A glutamate on an exposed helix marked the center of this site on a metallopeptidase family protein from Micrococcales. In the starting model, an antibody Fv surrounded it with hydrogen bonds from CDR-H3, while the light chain covered a neighboring hydrophobic patch and the edge of a strand. All structures and changes in binding described here were computed from predicted interfaces, and none was measured.

Target sequence: MRSRSAAFDDAVLRAVEVCESRWSVSVADIEIGVEEVPPSDPSSWEDSVPLGRAFPADGRHRARMVLYRLPIQTRAHDRVEREALIEHVVRTQLAGLLGRPLDDEDDL

Starting Fv: VH: QVQLVQSGAEVKKPGASVKVSCKASGYTFDNYYMHWVRQAPGQGLEWMGRINPNSGITKYAPRLQDRVTMTRDTSTSTVYMELSSLRSEDTAVYYCARTELGTLGYWGQGTTVTVSS VL: DVVMTQSPLSLPVTLGQPASISCKSSQSSSEILGLSGLNWFQQRPGQSPRRLIYWTSNISSGVPDRFSGSGSGTDFTLKISRVEAEDVGVYYCMQITQNLFTFGQGTRLEIK

Co-folded model of the target and the binder:
Amino acid sequence: MRSRSAAFDDAVLRAVEVCESRWSVSVADIEIGVEEVPPSDPSSWEDSVPLGRAFPADGRHRARMVLYRLPIQTRAHDRVEREALIEHVVRTQLAGLLGRPLDDEDDL
Amino acid sequence: QVQLVQSGAEVKKPGASVKVSCKASGYTFDNYYMHWVRQAPGQGLEWMGRINPNSGITKYAPRLQDRVTMTRDTSTSTVYMELSSLRSEDTAVYYCARTELGTLGYWGQGTTVTVSS
Amino acid sequence: DVVMTQSPLSLPVTLGQPASISCKSSQSSSEILGLSGLNWFQQRPGQSPRRLIYWTSNISSGVPDRFSGSGSGTDFTLKISRVEAEDVGVYYCMQITQNLFTFGQGTRLEIK
């Protein structure tokens, strides 16, 4: 039996793998992580809950992206929708960090 | 069901070339890198390189870079590995392997290549 | 060049006893989700390799939970909690660095 956390991580790894292949790129220089919730910010939480964030490299830090597990799991109604949402977040965050446009095949 | 089916065994003379095929089915061919790994008799696994099936861009192990060529045919979902200037030490089983979750999750049945005088 | 060192290279084990295989790398792996790109494969006699563990500690589908992986940095371990007859074969670690894959030399597990 696989935990929800393991299934979430697999979906992230799968999405990354597809992006690397489809775009012929490497994410070796990008830190990719998962956190349970976004940082506390009353205004941000009230307006909309982020599903992930990307942080460009800044000379002291590698480029980084993070997915927020709880917001994603709360937004998705079942496993299929959750995996599609994870793929969307990964793809959009990586596209932003790599300076790539998204096309129709990248939409969910 | 993901399947990787390789071409049959080959017997070659030193100095010749061999081209091994790997036909993929059961998944979106463009979404996953294909790798080649070989294993000489009684020896361990040696990574040879990979091809991006979407772009055709390759990366080869430095030791083999001057003799190996990987290509693909997207219309038949097939990748090819060609090794030139064969030597007896190239006698091995050659595997294609597709990534899954960033590592080699699916393997072909292997193709035996024998290089003998 | 990445150098992967497995120990032991030959591992005779009594049925039902634990087994442990070490893999050390000259370089750190690629990382995703805080997990190192260090993977373990099993090759039974006469068969293609089969993935056991991906990204340090994740057990592949269909692999018994008596297999486990751990480690960090450059030092990694595969453990089998209770060896069974079907576990006979050669075990390889493989590291991902800069989109290159490097295998260890292999560890041959036998029942004594």

Antibody residues are labeled HC (heavy chain) or LC (light chain) and numbered sequentially along each chain; residues without either label belong to the target. Each mutant was built from, and compared with, the best design so far, called the incumbent.

LC L33Y was predicted to destabilize the complex severely. The CDR-L1 leucine had rested against target D9, V12, I32 and G33, between helix and strand, and its backbone had paired with that of target I32. The mutant could not be placed reliably, but a long, hydroxyl-tipped ring may have been too large for this groove. The starting design remained the incumbent.

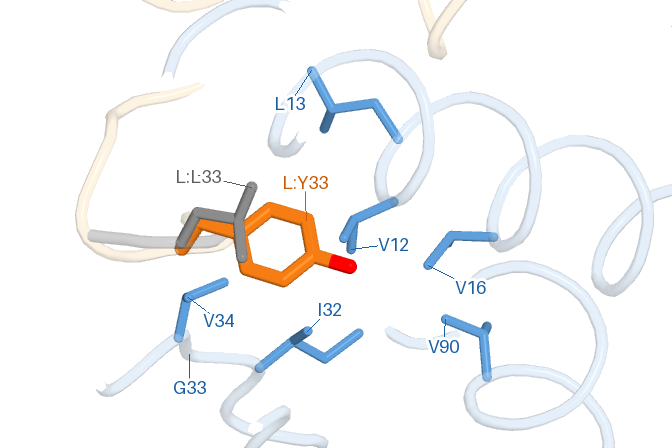
LC L33Y overlaid on the incumbent's pose, with the old side chain in gray, the new one in orange, and target residues including V12, I32 and G33 in blue. Here and below, any dashes link polar atoms that lie close in one sampled model; a bond that most other predictions lack is treated as absent in the text.

HC Y32E was far inferior by the score and was discarded. In CDR-H1, the tyrosine had lain over target E17, the central glutamate, and V18, with a main-chain hydrogen bond to S21. No trustworthy pose emerged for the mutant. The likely cost was the loss of the ring together with a new negative charge beside E17.

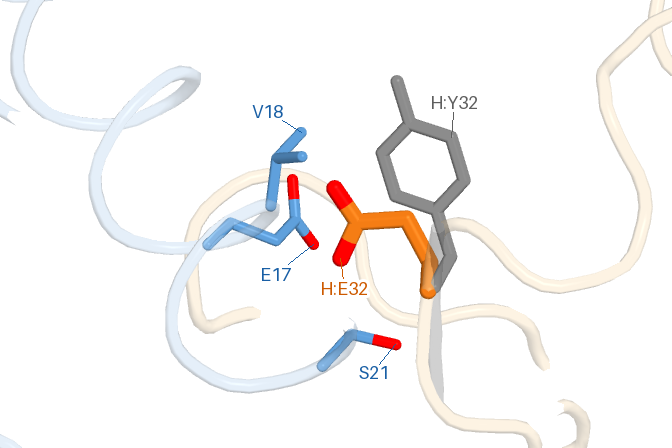
HC Y32E superimposed on the incumbent's pose, beside target E17, V18 and S21.

With LC W55V, predicted binding diminished sharply, so the tryptophan stayed. This CDR-L2 residue had covered target L13, a hydrophobic side chain on the helix. Valine is also nonpolar but probably fell short of the leucine, although the mutant's model was too uncertain to confirm this.

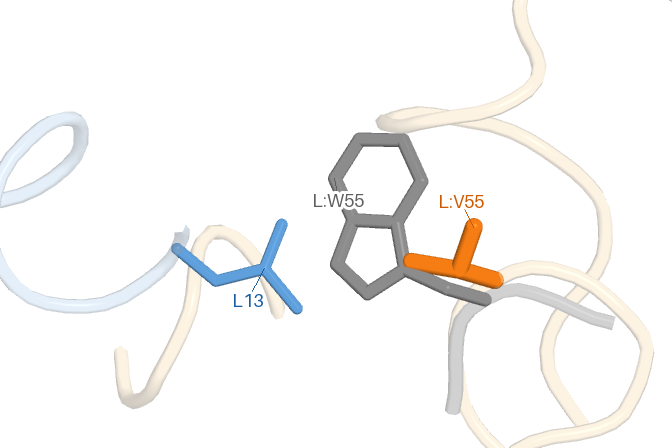
LC W55V and target L13, shown in the incumbent's pose.

The combination HC D30T + LC L33F + LC N99E was expected to hurt and was not retained. Beforehand, the backbone of HC D30 in CDR-H1 had bonded to target S21, LC L33 had occupied the groove by the strand, and LC N99 in CDR-L3 had hydrogen-bonded to S26. The new contacts could not be assigned with confidence. Phenylalanine may have crowded the groove, as suspected for tyrosine, but this mutant could not apportion the blame.

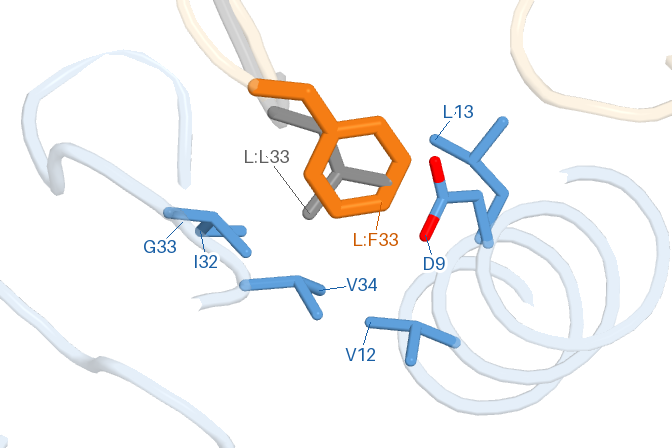
LC L33F among target D9, V12, L13, I32, G33 and V34.

A large destabilization was predicted for HC L101R, which was rejected. The CDR-H3 leucine had nestled among target D10, L13 and R14 while its backbone bonded to E17. Arginine might in principle pair with D10, yet no dependable binding mode was found. Its charge plausibly sat badly next to R14 and over the nonpolar L13.

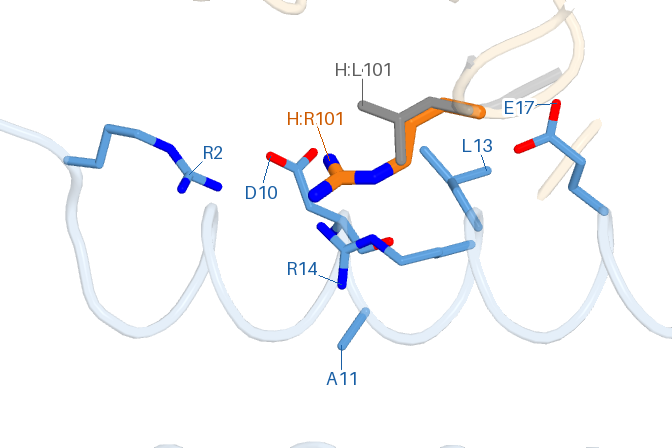
HC L101R laid onto the incumbent's pose, near target D10, L13, R14 and E17.

On its own, HC D30T was inferior by the score, and aspartate was kept. The hydrogen bond to target S21 had come from the main chain, which threonine also offers, and the mutant's pose was uncertain. The contacts therefore did not explain the loss, though the result suggested that this mutation had contributed to the earlier triple mutant's decline.

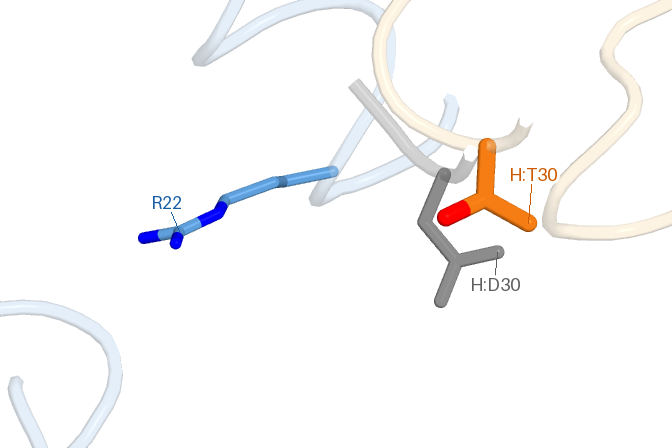
HC D30T next to target R22.

LC G34I was expected to hurt badly and was set aside. The CDR-L1 glycine had only grazed target I32, and the isoleucine's contacts remained unresolved. Glycine permits backbone angles that a β-branched residue resists, so the mutation may have distorted the loop carrying LC I32 and LC L33.

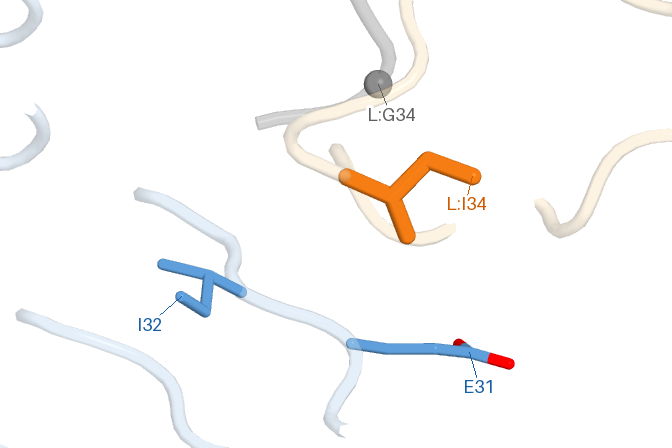
LC G34I beside target E31 and I32.

LC Y54N was predicted to diminish binding greatly, leaving the incumbent unchanged. Although a framework residue, the tyrosine had hydrogen-bonded to target D10 and leaned on both D10 and L13. The mutant yielded no reliable complex. Asparagine can form hydrogen bonds, but it presumably lacked the reach and flat surface needed to fill both roles.

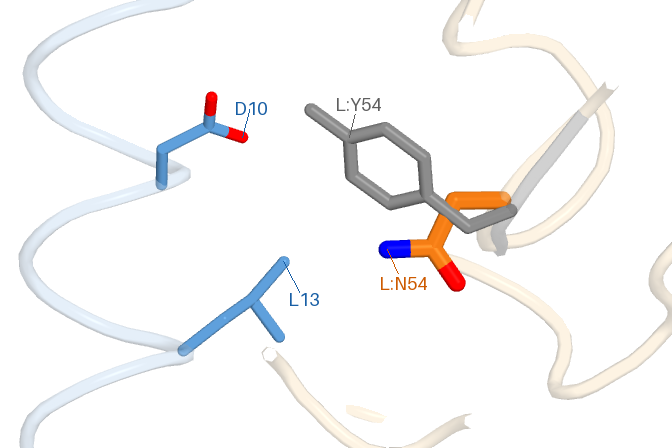
LC Y54N placed in the incumbent's pose, with target D10 and L13.

By the score, HC T99H was markedly inferior, and it too was dropped. The threonine, at the base of CDR-H3, had formed a hydrogen bond with target E17. Where the histidine would settle was unclear; its ring may simply have been too bulky for a space suited to a small hydroxyl side chain.

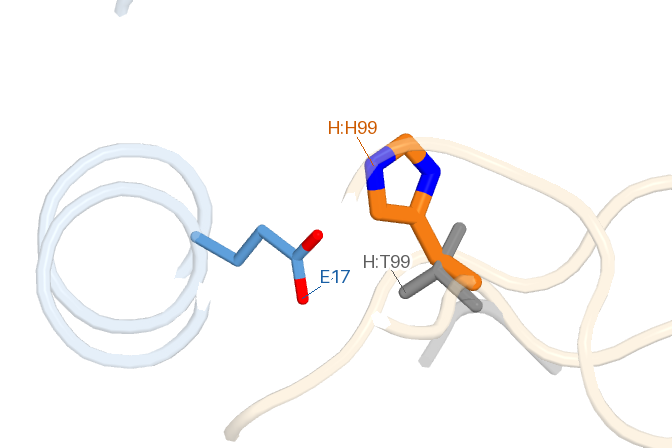
HC T99H and target E17.

For LC I32W, the prediction was a strongly destabilized complex, and isoleucine was retained. This CDR-L1 residue had bridged target L13 on the helix and target I32 on the strand. In the absence of a credible mutant pose, the simplest inference was that an indole overfilled the space, however well its hydrophobicity matched the patch.

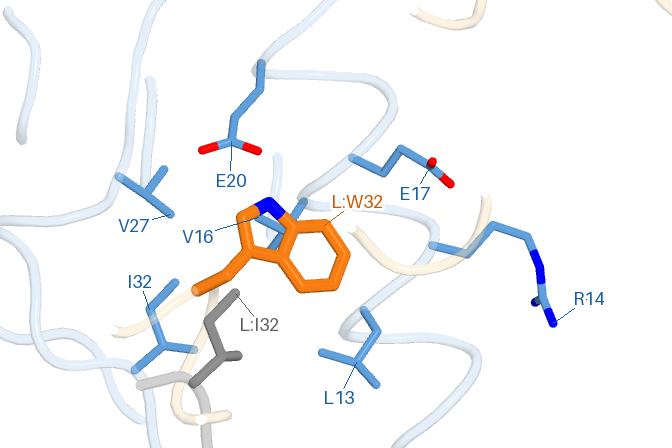
LC I32W overlaid on the incumbent's pose, among target residues including L13, V16, E17 and I32.

HC N52T was predicted to boost binding, and the mutant became the incumbent. In CDR-H2, asparagine had hydrogen-bonded to the backbone of target S21. Threonine gave up that bond and sat against S24, in the loop following the helix, while HC Y33 gained a hydrogen bond to the backbone of V25. The more compact side chain may have let the heavy chain settle against this loop, with part of the benefit arising through a neighbor.

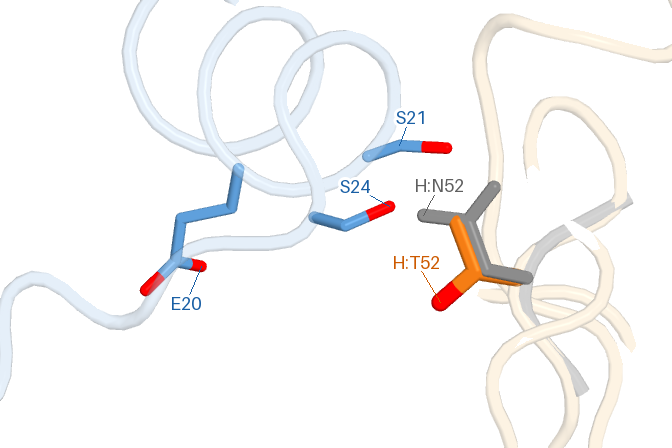
HC N52T near target E20, S21 and S24.

HC G102L was superior by the score and was carried forward alongside HC N52T. Glycine had offered only a backbone hydrogen bond to target E17. Leucine preserved it and added packing against V16 and E17, although HC N31 lost its main-chain bond to S21. Covering more of the helix with a nonpolar CDR-H3 side chain apparently outweighed that loss.

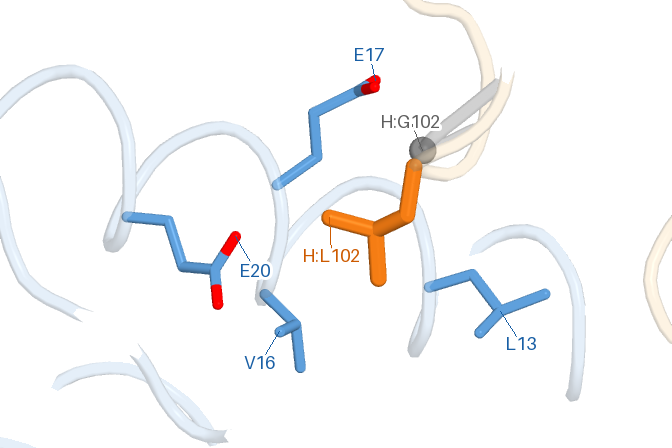
HC G102L with target L13, V16, E17 and E20.

HC L101Y left predicted binding essentially unchanged, so leucine stayed. Tyrosine maintained the packing against target D10, L13 and R14 and the backbone bond to E17, and it added a hydrogen bond to R14. Elsewhere, HC Y32 regained contact with V18, whereas HC Y33 lost its bond to the E20 backbone. These changes may have canceled out. Taken with the arginine mutant, the result suggested that the position tolerated bulk better than positive charge.

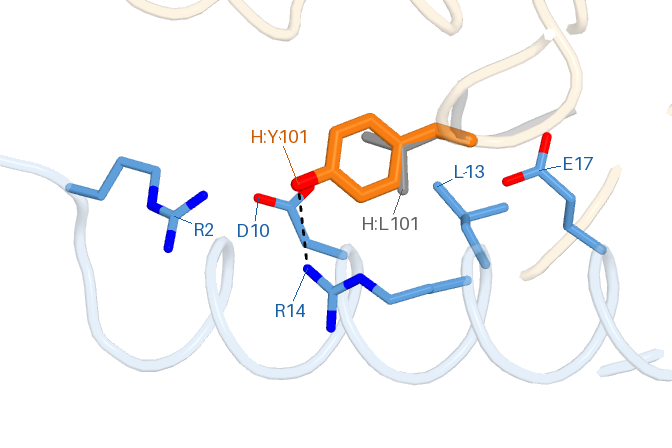
HC L101Y among target R2, D10, L13, R14 and E17.

HC Y32H + LC Q98G + LC N99E was predicted to stabilize the complex, and all three mutations entered the incumbent. The histidine kept the tyrosine's packing against target E17 and its backbone bond to S21, and it also hydrogen-bonded to E17. In CDR-L3, LC Q98 had brushed A28 and D29, whereas glycine only skimmed A28; LC E99 rested against S26 instead of hydrogen-bonding to it. The bond from HC Y33 to the E20 backbone was lost, as was that from the HC E100 backbone to E17. A ring able to donate a hydrogen bond to the central carboxylate offered an attractive explanation, but none of these mutations was tested alone, so the credit belonged to the set.

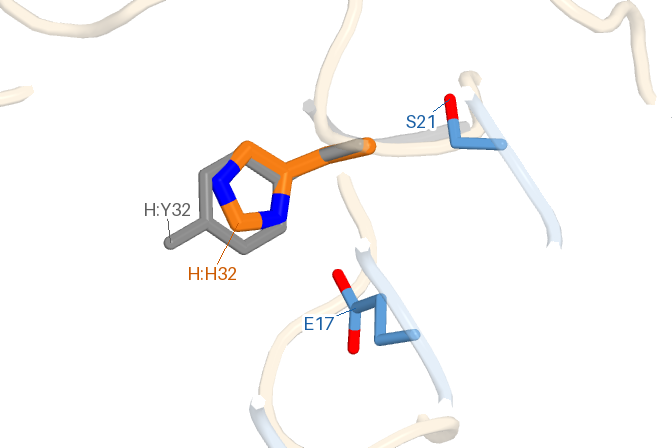
HC Y32H beside target E17 and S21.

The reversion HC T52N was expected neither to help nor to hurt, and threonine remained. By this stage the threonine lay against target S21 and S24. Asparagine restored the hydrogen bond to the S21 backbone and now reached S24 as well, which it had not done in the starting design. Threonine's earlier advantage thus seemed to depend on the surrounding sequence.

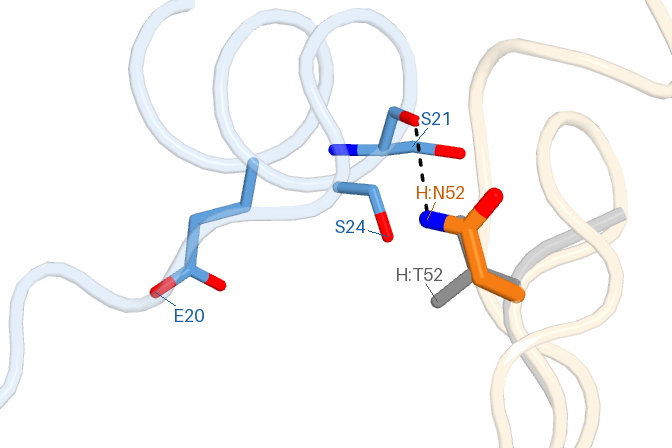
HC T52N near target E20, S21 and S24.

HC L101F + LC G34P + LC I59W was predicted to diminish binding steeply and was not adopted. In the incumbent, HC L101 had contacted target D10, L13, R14 and E17, LC G34 had lain at the fringe of target I32, and the backbone of LC I59 in CDR-L2 had bonded to R2. The mutant's interface could not be modeled with confidence. Because HC position 101 had accepted an aromatic ring and LC position 34 had not accepted isoleucine, the rigid proline was a reasonable suspect, though neither of the other mutations could be excluded.

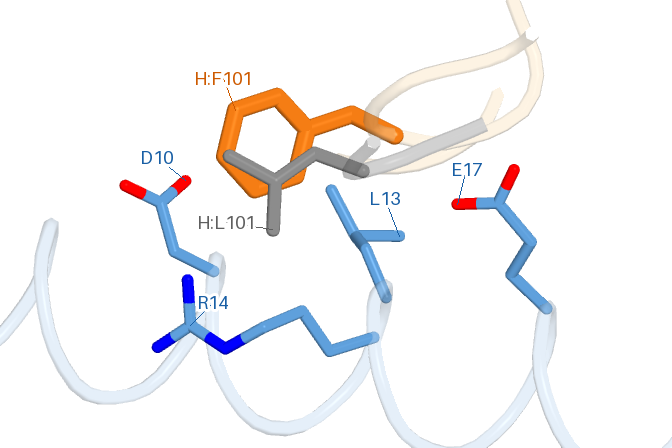
HC L101F with target D10, L13, R14 and E17.

HC D30Y was about level with the incumbent by the score and did not replace it. Tyrosine retained the main-chain bond to target S21 and lay against R22, while LC L33 lost its contact with V34. Aspartate's charge therefore appeared dispensable in this background, but the contacts did not reveal why tyrosine was tolerated when threonine had not been.

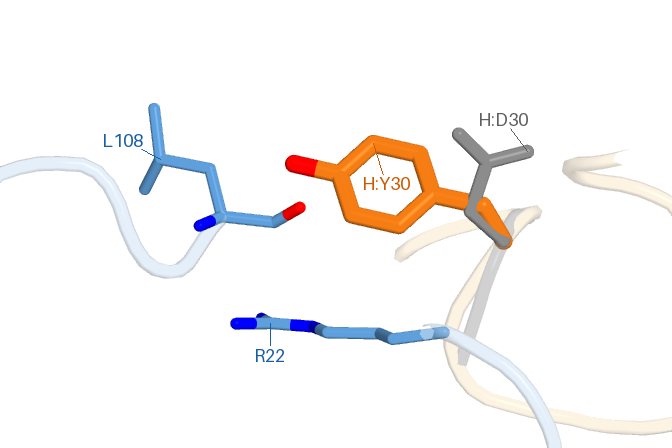
HC D30Y with target R22 and L108.

The best design overall carried HC Y32H + HC N52T + HC G102L + LC Q98G + LC N99E. It was far superior to the start by the score, and its interface was predicted with confidence.

Final Fv: VH: QVQLVQSGAEVKKPGASVKVSCKASGYTFDNHYMHWVRQAPGQGLEWMGRITPNSGITKYAPRLQDRVTMTRDTSTSTVYMELSSLRSEDTAVYYCARTELLTLGYWGQGTTVTVSS VL: DVVMTQSPLSLPVTLGQPASISCKSSQSSSEILGLSGLNWFQQRPGQSPRRLIYWTSNISSGVPDRFSGSGSGTDFTLKISRVEAEDVGVYYCMQITGELFTFGQGTRLEIK

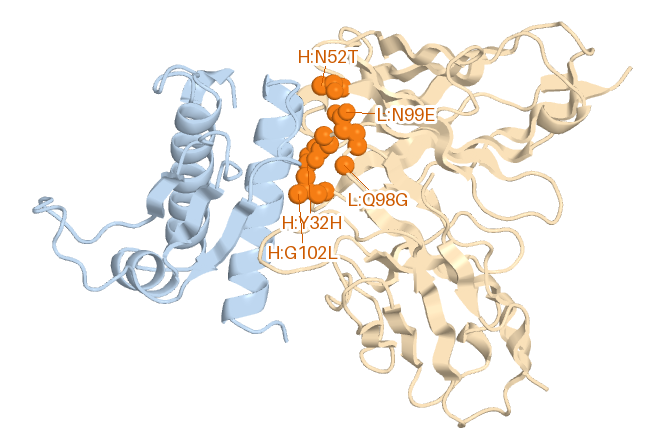
The whole final complex, with the target in pale blue, the Fv in pale orange, and side chains that differ from the start as orange spheres.

Taken together, the predictions favored a binder that surrounded target E17 with hydrogen-bond donors and covered the nonpolar surface beside it. The E17 contacts came from a small hydroxyl side chain at HC 99, the backbones of HC 101 and HC 102, and a ring at HC 32, which was histidine in the best combination. Leucine at HC 102 reached V16, and either leucine or tyrosine served at HC 101. Around target L13 and the strand, the models preferred medium-sized aliphatic residues at LC 32 and LC 33, glycine at LC 34, and large aromatics at LC 54 and LC 55, with LC Y54 also bonding to D10. Toward the end of the helix they were more permissive, ultimately accepting threonine or asparagine at HC 52 and aspartate or tyrosine at HC 30.

The predictions disfavored a negative charge at HC 32 beside E17, a positive charge at HC 101 beside R14, and threonine at HC 30. They also weighed against bulky rings at HC 99, LC 32 or LC 33, against shrinking the aromatics at LC 54 and LC 55, and against replacing the glycine at LC 34.